User: The target is a CENP-V/GFA domain-containing protein from Gammaproteobacteria, and the binder is an antibody Fv. How does the starting design sit on it?

Target: MYQGSCLCGDVQYKVDENITQIECCHCLTCRKAHASAFAMGVTIAKSSFSLIGGAESLKEFESSPGKFRVFCKNCGSHLYAYRVTEPSLIRLRPACLDTDLSSFAVKHIHCENRIVL

Starting design: VH: DVQLQESGPSLVKPSQTLSLTCSVTGDSIMDGYWSWIRKFPGNRLEYMGYVMNIGKTFYNPSLKSRISITRDTSKNQYYLDLNSVTTEDTATYYCANYQLDYWGQGTLVTVSA VL: DIVLTQSPATLSVTPGNSVSLSCRASQSVKRFFHWYQQKSHESPRLLIKYATELMSGIPSRFSGSGSGTDFTLSINSVETEDFGMYFCQQDFGLLYTFGGGTKLEIK

Backbone model:
């Protein structure tokens, strides 16, 4: 069980699913979308995601046909993404979790486009 | 290990402001969210609210007009102010982290003339 | 507000016997539900996290079950140190709420 929020706290959610592994995506789209070296993601069942508050503060951007990136319009925090072709799944952004994340395994993907630091 | 310790007056007169301090050691208050909870005579617990790492707050709607939670990151302390108290605000006040797995020892505040 | 109703209010037991404490939520909290013990003059102590996860250092005679709206704390073979108050708590909603408590006392 996990809970998360955007930076300003307007958006709050609960996740009722065990997460064991997160992915760090280094692709150019993820780097630009998150203004970071990579984007963190984990695919979860949509039924495991409960939006508790702040639905009116969510905004989405279609980054490619049928893929939407959802963020808080007030503070910019990215919360999840989804594909219209996979309506039972969302891709959660675990960096916004308020729950302890220390037990997650990490997998890096699309490293051919990574920023070398 | 995170440790929390409440401090402040044990007696407050009606209509005054109840003011408490929570001192946090073993962690920076910038790394979490921090709560106040109170326990009334008769063993009823009430969640009062929390302060976020960026200083933004959430308050129990029943207290919204009277409560203020603030912090001083340089002292690693956060604070409770409860305005216009009555005898119904007599309770043991606890500070705790947001997850409620670390609690202070509690401080009894009595509101009486 | 999500109302948590604990029953019974008081439970008298002879040490060595087993007991169950009930908590019912006014709406589903899934497994965002916790059990606390509070002895006289002490702070609340987290016993069970997320309905079933026993906290480190808590004796294995304690267990939790349930999800959604109906939750149970079980104590197998009650010991004298177990007497005191027991509270349920939910953190599914924006406002965290507690049950009214169950007093566990010696019969």
């Amino acid at each position: 069980m996990y809970q998360g929020s955007c930076l300003c706290g307007d958006v709050q959610y609960k996740v009722d699913e065990n997460i064991t592994q997160i992915e760090c995506c280094h692709c150019l789209t993820c780097r630009k979308a998150h203004a970071s070296a990579f984007a963190m993601g984990v695919t979860i069942a949509k039924s495991s995601f409960s939006l508790i508050g702040g639905a009116e503060s969510l905004k989405e951007f279609e980054s490619s046909p049928g893929k939407f990136r959802v963020f808080c319009k007030n503070c910019g925090s990215h919360l999840y993404a989804y594909r219209v072709t996979e309506p039972s799944l969302i891709r959660l952004r675990p960096a916004c979790l308020d729950t302890d994340l220390s037990s997650f395994a990490v997998k890096h993907i699309h490293c051919e486009n990574r920023i070398v630091l | 290990d995170v440790q929390l310790q409440e401090s402040g007056p044990s007696l407050v007169k009606p209509s005054q402001t109840l003011s408490l301090t929570c001192s946090v050691t073993g962690d920076s208050i910038m790394d979490g969210y921090w709560s106040w909870i109170r326990k009334f005579p008769g063993n009823r617990l009430e969640y009062m609210g929390y302060v976020m790492n960026i200083g933004k707050t959430f308050y129990n709607p029943s207290l919204k007009s009277r409560i203020s939670i603030t912090r001083d990151t340089s002292k690693n302390q956060y604070y409770l102010d409860l305005n216009s108290v009555t005898t119904e605000d007599t309770a043991t006040y606890y500070c705790a982290n947001y997850q409620l797995d670390y609690w202070g020892q509690g401080t009894l505040v009595t509101v009486s003339a | 507000d999500i109302v948590l109703t604990q029953s019974p209010a008081t439970l008298s037991v002879t040490p060595g016997n087993s007991v169950s404490l009930s908590c019912r939520a006014s709406q589903s909290v899934k497994r965002f539900f916790h059990w606390y013990q509070q002895k006289s003059h002490e702070s609340p102590r987290l016993l069970i996290k997320y309905a079933t996860e026993l906290m480190s250092g808590i004796p294995s005679r304690f267990s939790g079950s349930g999800s959604g709206t109906d939750f149970t704390l079980s104590i197998n073979s009650v010991e004298t140190e177990d007497f005191g108050m027991y509270f349920c708590q939910q953190d599914f909603g924006l406002l965290y709420t507690f049950g009214g408590g169950t007093k566990l006392e010696i019969k």

Reply: All structures and binding outcomes here are computed predictions, not experimental measurements. Binder residues are marked HC (heavy chain) or LC (light chain), and unmarked residues are the target's. Numbering runs sequentially along each chain, without an antibody scheme.

HC Tyr33 and HC Tyr50 hydrogen-bond to the strand residues Ser5 and Gln12, respectively. CDR-H2 covers the loop from Leu7 to Asp10, where HC Lys56 forms a salt bridge. LC Phe32 lies against Met1, Tyr2, Lys14 and Val15, while LC Phe92 and LC Leu94 meet Ile52.

User: What does HC Asn53Arg do?

Reply: The asparagine, in CDR-H2, has no lasting contact with the target. The swap is predicted to stabilize the complex, and this variant becomes the running best. Arginine lies against Leu7 and hydrogen-bonds to Ser5 and the backbone of Cys6 and Leu7. Its reach and hydrogen-bond donors probably outweigh the loop contacts its neighbours lose.

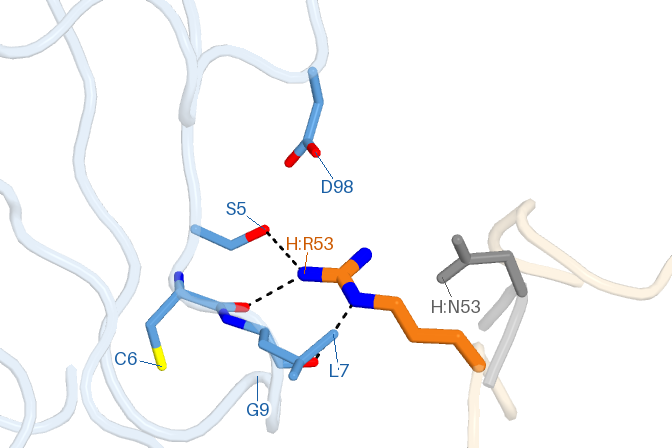
HC Asn53Arg near Ser5, Cys6 and Leu7, with the old side chain gray, the new one orange and target residues blue. Here and below, any dashes link polar atoms that lie close in one sampled model; only those that persist from model to model count as bonds in the text.

User: And HC Tyr33Arg, in CDR-H1?

Reply: The tyrosine now hydrogen-bonds to Ser5 and Asp98. Predicted stability is about the same, so the swap is not kept. Arginine bonds to Ser5 and Gln12 and forms a salt bridge with Asp98, apparently an even trade of polar contacts.

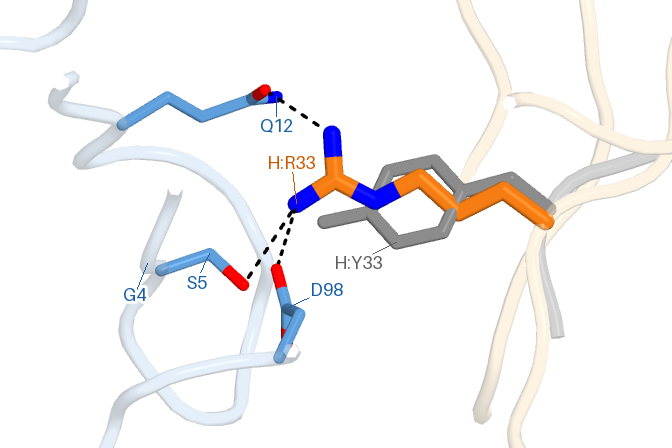
HC Tyr33Arg beside Ser5, Gln12 and Asp98.

User: What about HC Tyr33Glu/Arg53Phe/Lys56Thr?

Reply: The original residues hold Ser5, Asp98 and the loop from Cys6 to Asp10. Replacing them is predicted to destabilize the complex greatly, and no reliable pose emerges. Removing positive charges and adding a negative one near two aspartates may be responsible, though no swap is isolated.

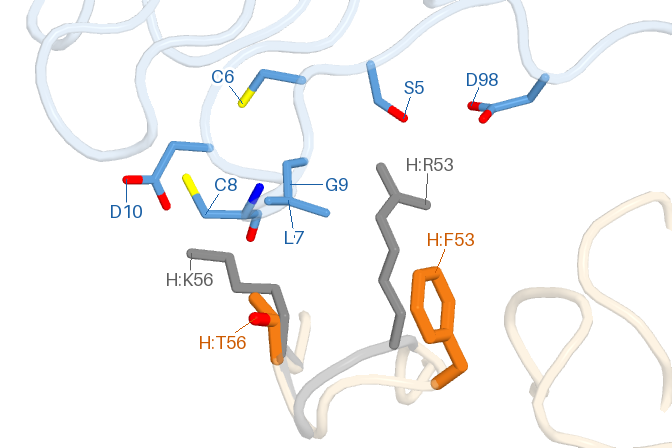
HC Arg53Phe/Lys56Thr overlaid on the earlier design's pose, near Ser5, Leu7, Asp10 and Asp98.

User: How does HC Tyr33Ile/Ile54Leu with LC Tyr50Asn fare?

Reply: HC Tyr33 bonds to Ser5 and Asp98, HC Ile54 touches Cys8, and LC Tyr50 touches Met1. The modelled complex is about as stable as before, and the running best stays. The Cys8 and Met1 contacts persist, but HC Ile33 only grazes Asp98. The contacts don't explain why losing its hydrogen bonds is tolerated.

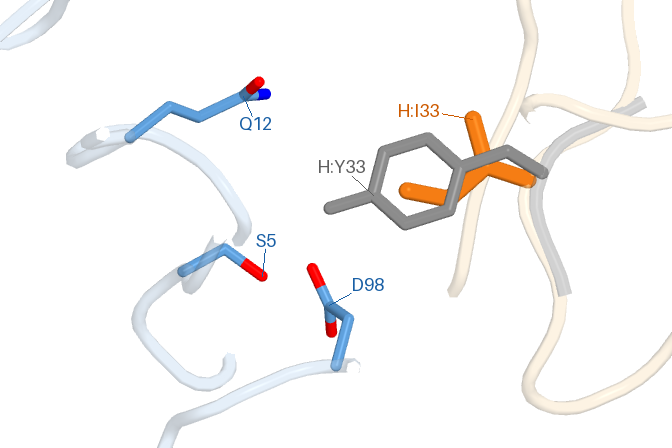
HC Tyr33Ile with Ser5, Gln12 and Asp98.

User: And HC Tyr33Arg/Ile54Met with LC Leu94Asn?

Reply: The HC positions start with those same contacts, and LC Leu94, in CDR-L3, brushes Gln12 and Ile52. This variant is predicted to destabilize the complex and is dropped. HC Arg33 bonds to Ser5 and Gln12, HC Met54 meets Leu7, and LC Asn94 meets Ile52. HC Arg53 loses its bond to Ser5, which may contribute.

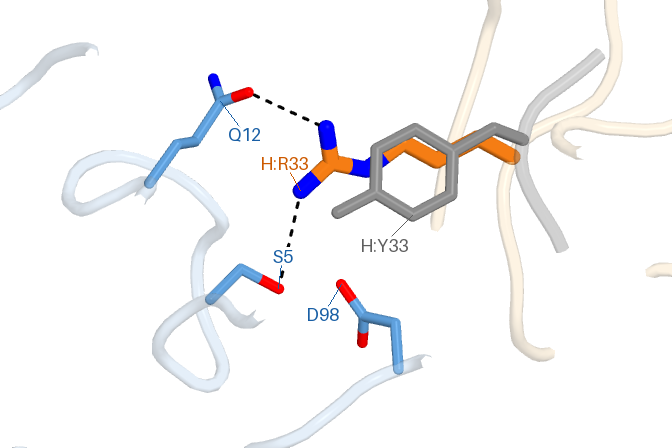
HC Tyr33Arg facing Ser5, Gln12 and Asp98.

User: What happens with HC Tyr98His?

Reply: This CDR-H3 tyrosine rests against Gln3. The prediction is essentially unchanged, so tyrosine stays. Histidine hardly reaches Gln3, while LC Leu94 settles against Gln12, perhaps compensating.

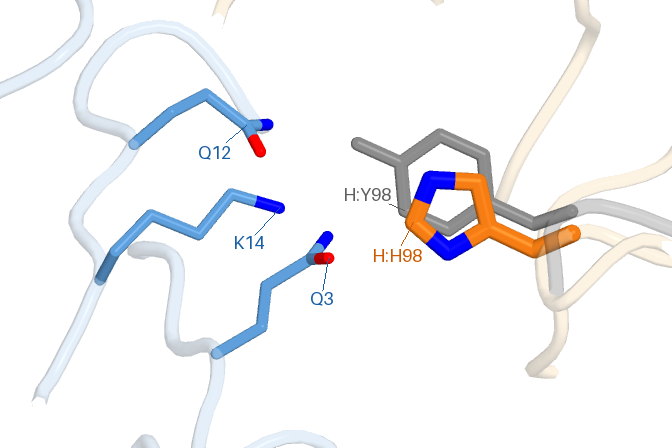
HC Tyr98His near Gln3, Gln12 and Lys14.

User: What about LC Leu94Asn alone?

Reply: The leucine only skims Gln12 and Ile52. Its replacement is predicted to destabilize the complex, so leucine stays. Asparagine skims the same residues, leaving the contacts uninformative, though a small polar group may suit Ile52 less well. This swap could account for the earlier loss in the variant containing it.

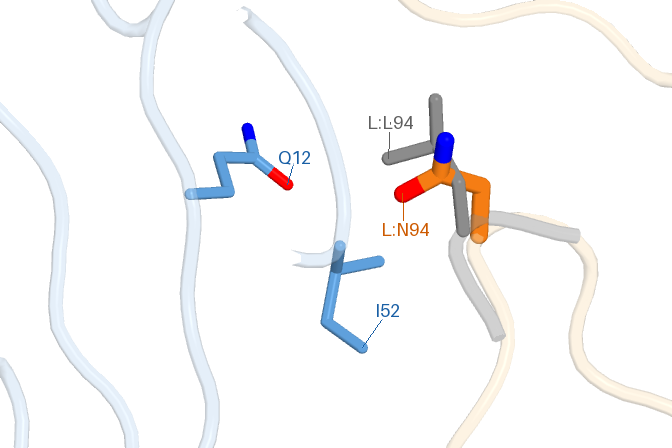
LC Leu94Asn beside Gln12 and Ile52.

User: How about HC Ile54Leu/Gln99Asp with LC Gly93Ser?

Reply: HC Ile54 rests on Cys8, while HC Gln99 grazes Gln3 and LC Gly93 grazes Ile52. Together the swaps are predicted to stabilize the complex, and all enter the running best. HC Leu54 shifts to Leu7, HC Asp99 hydrogen-bonds to Gln3, and LC Ser93 remains marginal. HC Tyr98 gains a bond to Gln12, and LC Leu94 closes on Gln12 and Ile52. The fit seems snugger overall, but no single swap can take the credit.

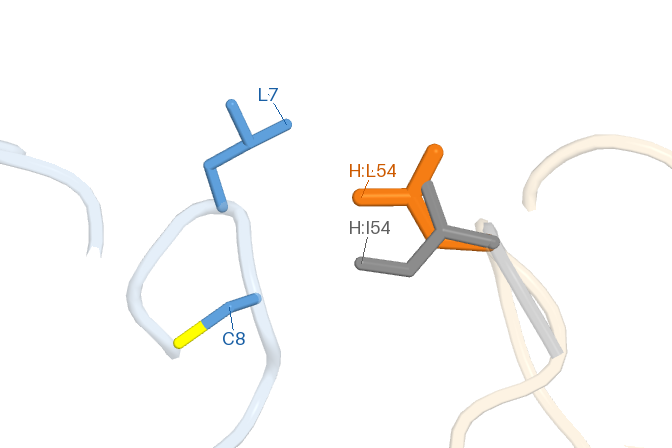
HC Ile54Leu next to Leu7 and Cys8.

User: What does HC Tyr33Leu do?

Reply: The tyrosine still bonds to Ser5 and Asp98. Leucine is predicted to destabilize the complex greatly and is rejected. It just brushes Gln12, and its side chain cannot hydrogen-bond. That probably matters, but isoleucine is tolerated in an earlier combination, so shape or context may count too.

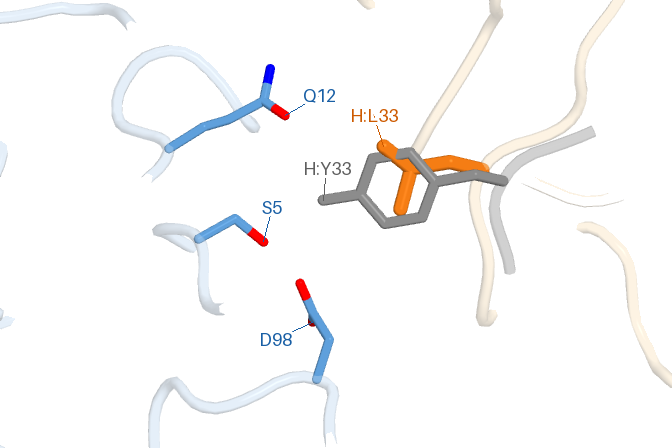
HC Tyr33Leu among Ser5, Gln12 and Asp98.

User: And HC Tyr33Arg on this running best?

Reply: The same bonds to Ser5 and Asp98 are at stake. Predicted stability holds level, and tyrosine stays. Arginine again engages Ser5, Gln12 and Asp98, suggesting that either long donor suits this polar patch.

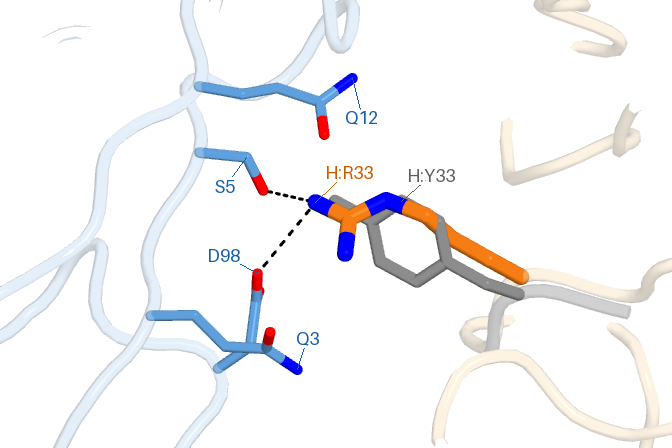
HC Tyr33Arg with Gln3, Ser5, Gln12 and Asp98.

User: What about HC Tyr50Asn with LC Ser93Trp/Leu94Met?

Reply: HC Tyr50 bonds to Gln12, LC Ser93 grazes Ile52, and LC Leu94 contacts both. The set is predicted to destabilize the complex severely and is discarded. HC Asn50 makes no persistent contact, LC Trp93 hardly meets Ile52, and LC Met94 keeps only Ile52. Bonds from HC Tyr98 to Gln12 and HC Tyr33 to Asp98 also vanish. Loosening around Gln12 is a plausible cause.

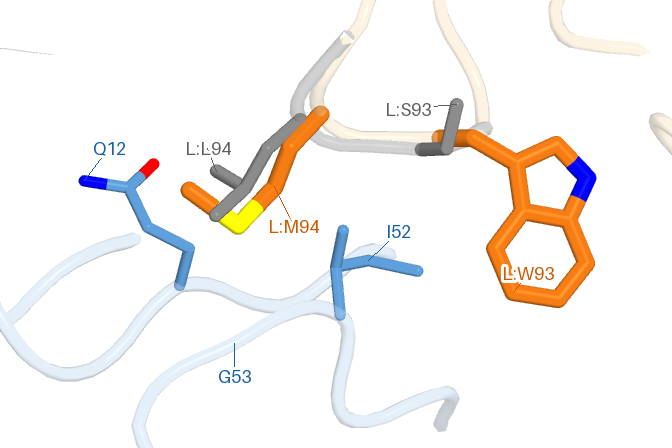
LC Ser93Trp/Leu94Met near Gln12, Ile52 and Gly53.

User: And HC Leu54Thr/Asp99Pro with LC Phe32Asn?

Reply: HC Leu54 touches Leu7, HC Asp99 bonds to Gln3, and LC Phe32, in CDR-L1, spans Met1, Lys14 and Asp16. These swaps are predicted to destabilize the complex greatly and are not kept. The pose is too uncertain to read, but lost nonpolar packing or a proline distorting CDR-H3 could be involved.

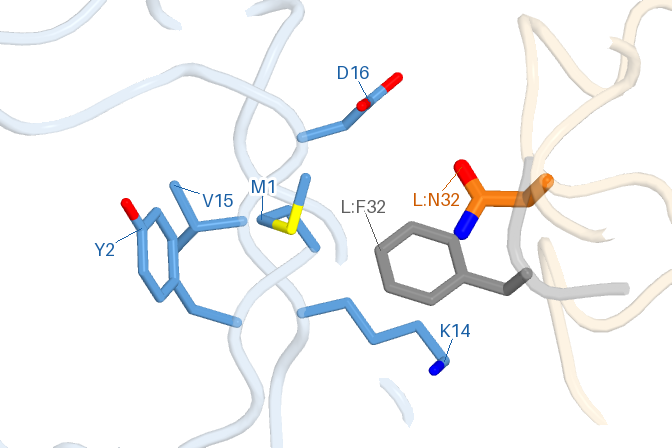
LC Phe32Asn with Met1, Lys14 and Asp16.

User: How does HC Leu54Phe/Tyr98Phe with LC Tyr50Phe fare?

Reply: HC Leu54 meets Leu7, HC Tyr98 meets Gln3 and bonds to Gln12, and LC Tyr50 meets Met1. Computed stability scarcely moves, so the running best stands. The phenylalanines preserve the packing, which may suffice. HC Tyr33 gains a bond to Gln12 as HC positions 50 and 98 lose theirs, and HC Asp99 loses its bond to Gln3.

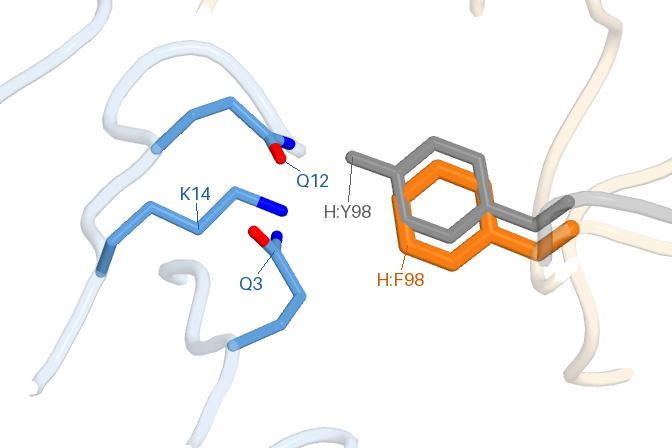
HC Tyr98Phe beside Gln3, Gln12 and Lys14.

User: What about HC Arg53Glu/Tyr98Glu with LC Tyr50Phe?

Reply: HC Arg53 holds Ser5, Cys6 and Leu7 and now pairs with Asp98, while the tyrosines contact Gln3, Gln12 and Met1. This variant is predicted to destabilize the complex sharply and is dropped. HC Glu53 disengages, and HC Tyr33 loses its bonds. HC Glu98 bonds to Gln3 but sits near the target's Asp98, while LC Phe50 keeps Met1. The lost arginine and charge repulsion are likely causes.

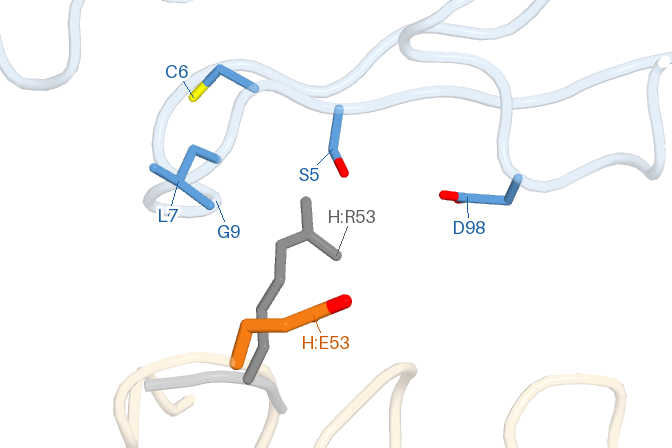
HC Arg53Glu near Ser5, Cys6, Leu7 and Asp98.

User: And HC Tyr33Arg/Phe58Tyr with LC Tyr96Gly?

Reply: HC Tyr33 bonds to Ser5 and Asp98, while the other two lack consistent target contacts. The combination is predicted to stabilize the complex and becomes the running best. HC Arg33 engages Ser5, Gln12 and Asp98, and HC Tyr58 bonds to the Gly9 backbone. LC Gly96 stays off the target, and HC Tyr98 loses its contacts. Since the arginine alone is neutral, the gain probably involves its partners.

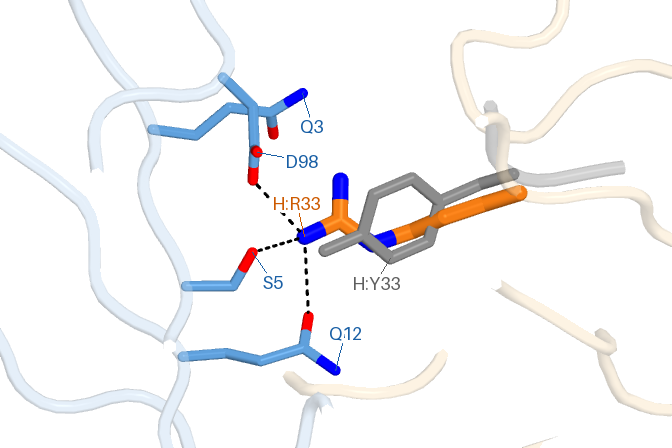
HC Tyr33Arg alongside Gln3, Ser5, Gln12 and Asp98.

User: What does the reversal HC Tyr58Phe do?

Reply: It removes the hydroxyl that bonds to Gly9. Predicted stability is much the same, and tyrosine is retained. Phenylalanine leans on Gln12 instead, so that bond looks dispensable. The preceding gain may therefore come from LC Tyr96Gly, alone or with HC Arg33, though the contacts don't show how.

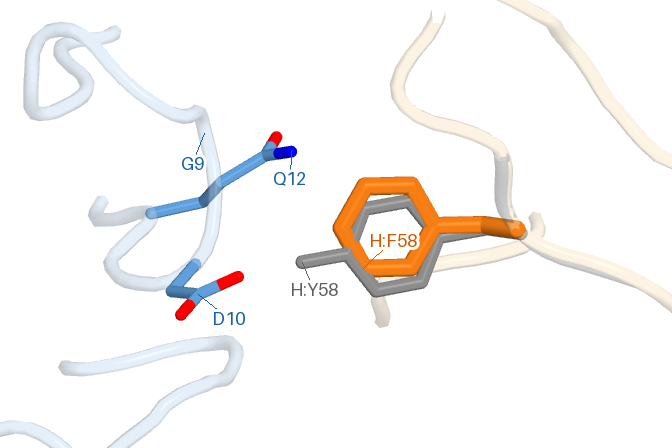
HC Tyr58Phe near Gly9, Asp10 and Gln12.

User: How about LC Phe32Met/Phe92Leu/Leu94Tyr?

Reply: LC Phe32 covers Met1, Lys14 and Asp16, LC Phe92 covers Lys14 and Ser50, and LC Leu94 covers Gln12, Ile52 and Gly53. The swaps are predicted to destabilize the complex and are left out. LC Tyr94 adds bonds to the backbone of Asp10 and Gly54 but leaves Ile52. LC Met32 loses Asp16, LC Leu92 only grazes Ser50 and Ile52, and HC Arg53 loses its salt bridge and Leu7 packing. Those losses seem to outweigh the new bonds.

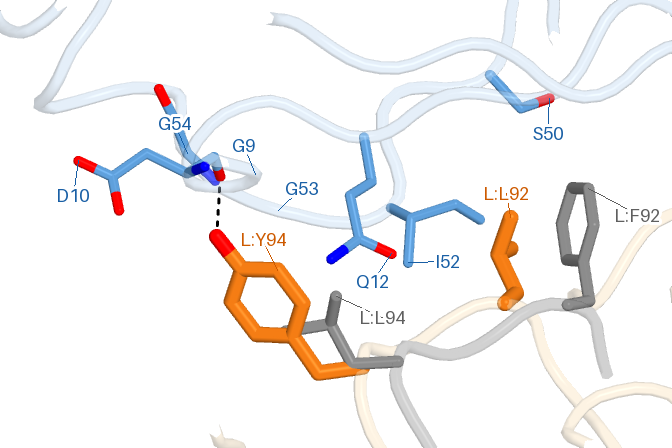
LC Phe92Leu/Leu94Tyr with Asp10, Gln12, Ser50, Ile52 and Gly54.

User: And HC Leu54Ala/Tyr58Gln with LC Phe32Gln?

Reply: HC Leu54 rests on Leu7, HC Tyr58 bonds to Gly9, and LC Phe32 spans Met1, Lys14 and Asp16. The variant is predicted to destabilize the complex greatly and is rejected. No dependable pose results, possibly because so much nonpolar surface disappears at once.

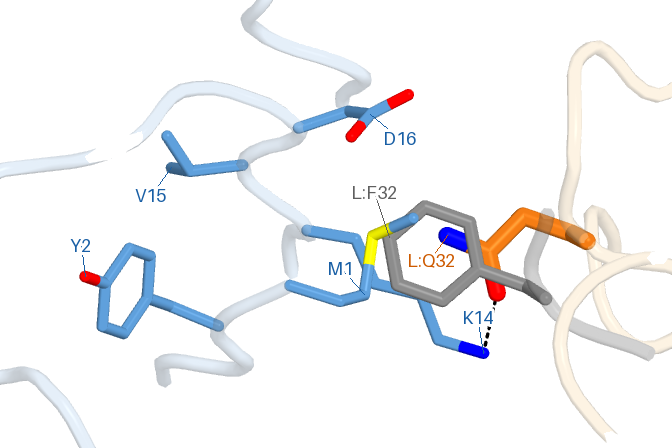
LC Phe32Gln beside Met1, Lys14 and Asp16.

User: Which design is best overall?

Reply: It carries HC Tyr33Arg/Asn53Arg/Ile54Leu/Phe58Tyr/Gln99Asp and LC Gly93Ser/Tyr96Gly, which together are predicted to stabilize the complex greatly relative to the start.

Final design: VH: DVQLQESGPSLVKPSQTLSLTCSVTGDSIMDGRWSWIRKFPGNRLEYMGYVMRLGKTYYNPSLKSRISITRDTSKNQYYLDLNSVTTEDTATYYCANYDLDYWGQGTLVTVSA VL: DIVLTQSPATLSVTPGNSVSLSCRASQSVKRFFHWYQQKSHESPRLLIKYATELMSGIPSRFSGSGSGTDFTLSINSVETEDFGMYFCQQDFSLLGTFGGGTKLEIK

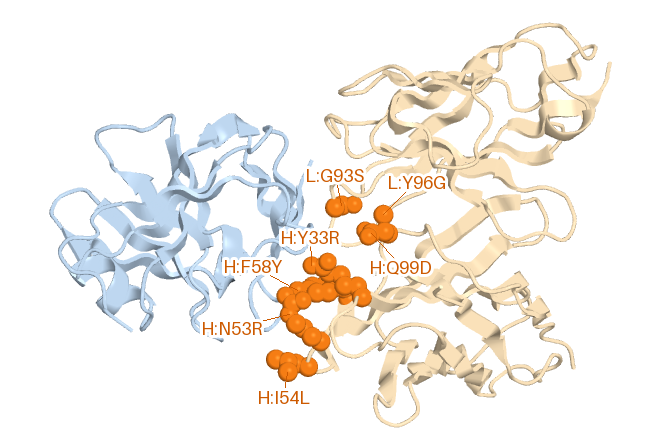
The whole final complex, with the target pale blue, the binder pale orange and side chains that differ from the start as orange spheres.

User: What does this target want from a binder?

Reply: The predictions favor long hydrogen-bond donors facing Ser5, Asp98 and the nearby loop backbone. Arginine at HC 53 has the clearest support, and HC 33 accepts arginine or tyrosine. The best design also keeps HC Tyr50 on Gln12, HC Lys56 on Asp10 and HC Asp99 on Gln3, though none is tested alone.

Around that polar centre, they favor nonpolar packing: a sizeable hydrophobic residue at HC 54 by Leu7, leucine at LC 94 by Ile52, and phenylalanines at LC 32 and LC 92 by Lys14. Apart from LC 94, that evidence comes from combined swaps, as does the support for glycine at LC 96. HC 58, HC 98 and LC 50 tolerate other aromatic rings.

The predictions disfavor leucine at HC 33 and asparagine at LC 94, along with combinations that put acids near the target's Asp98 or strip the ring from LC 32.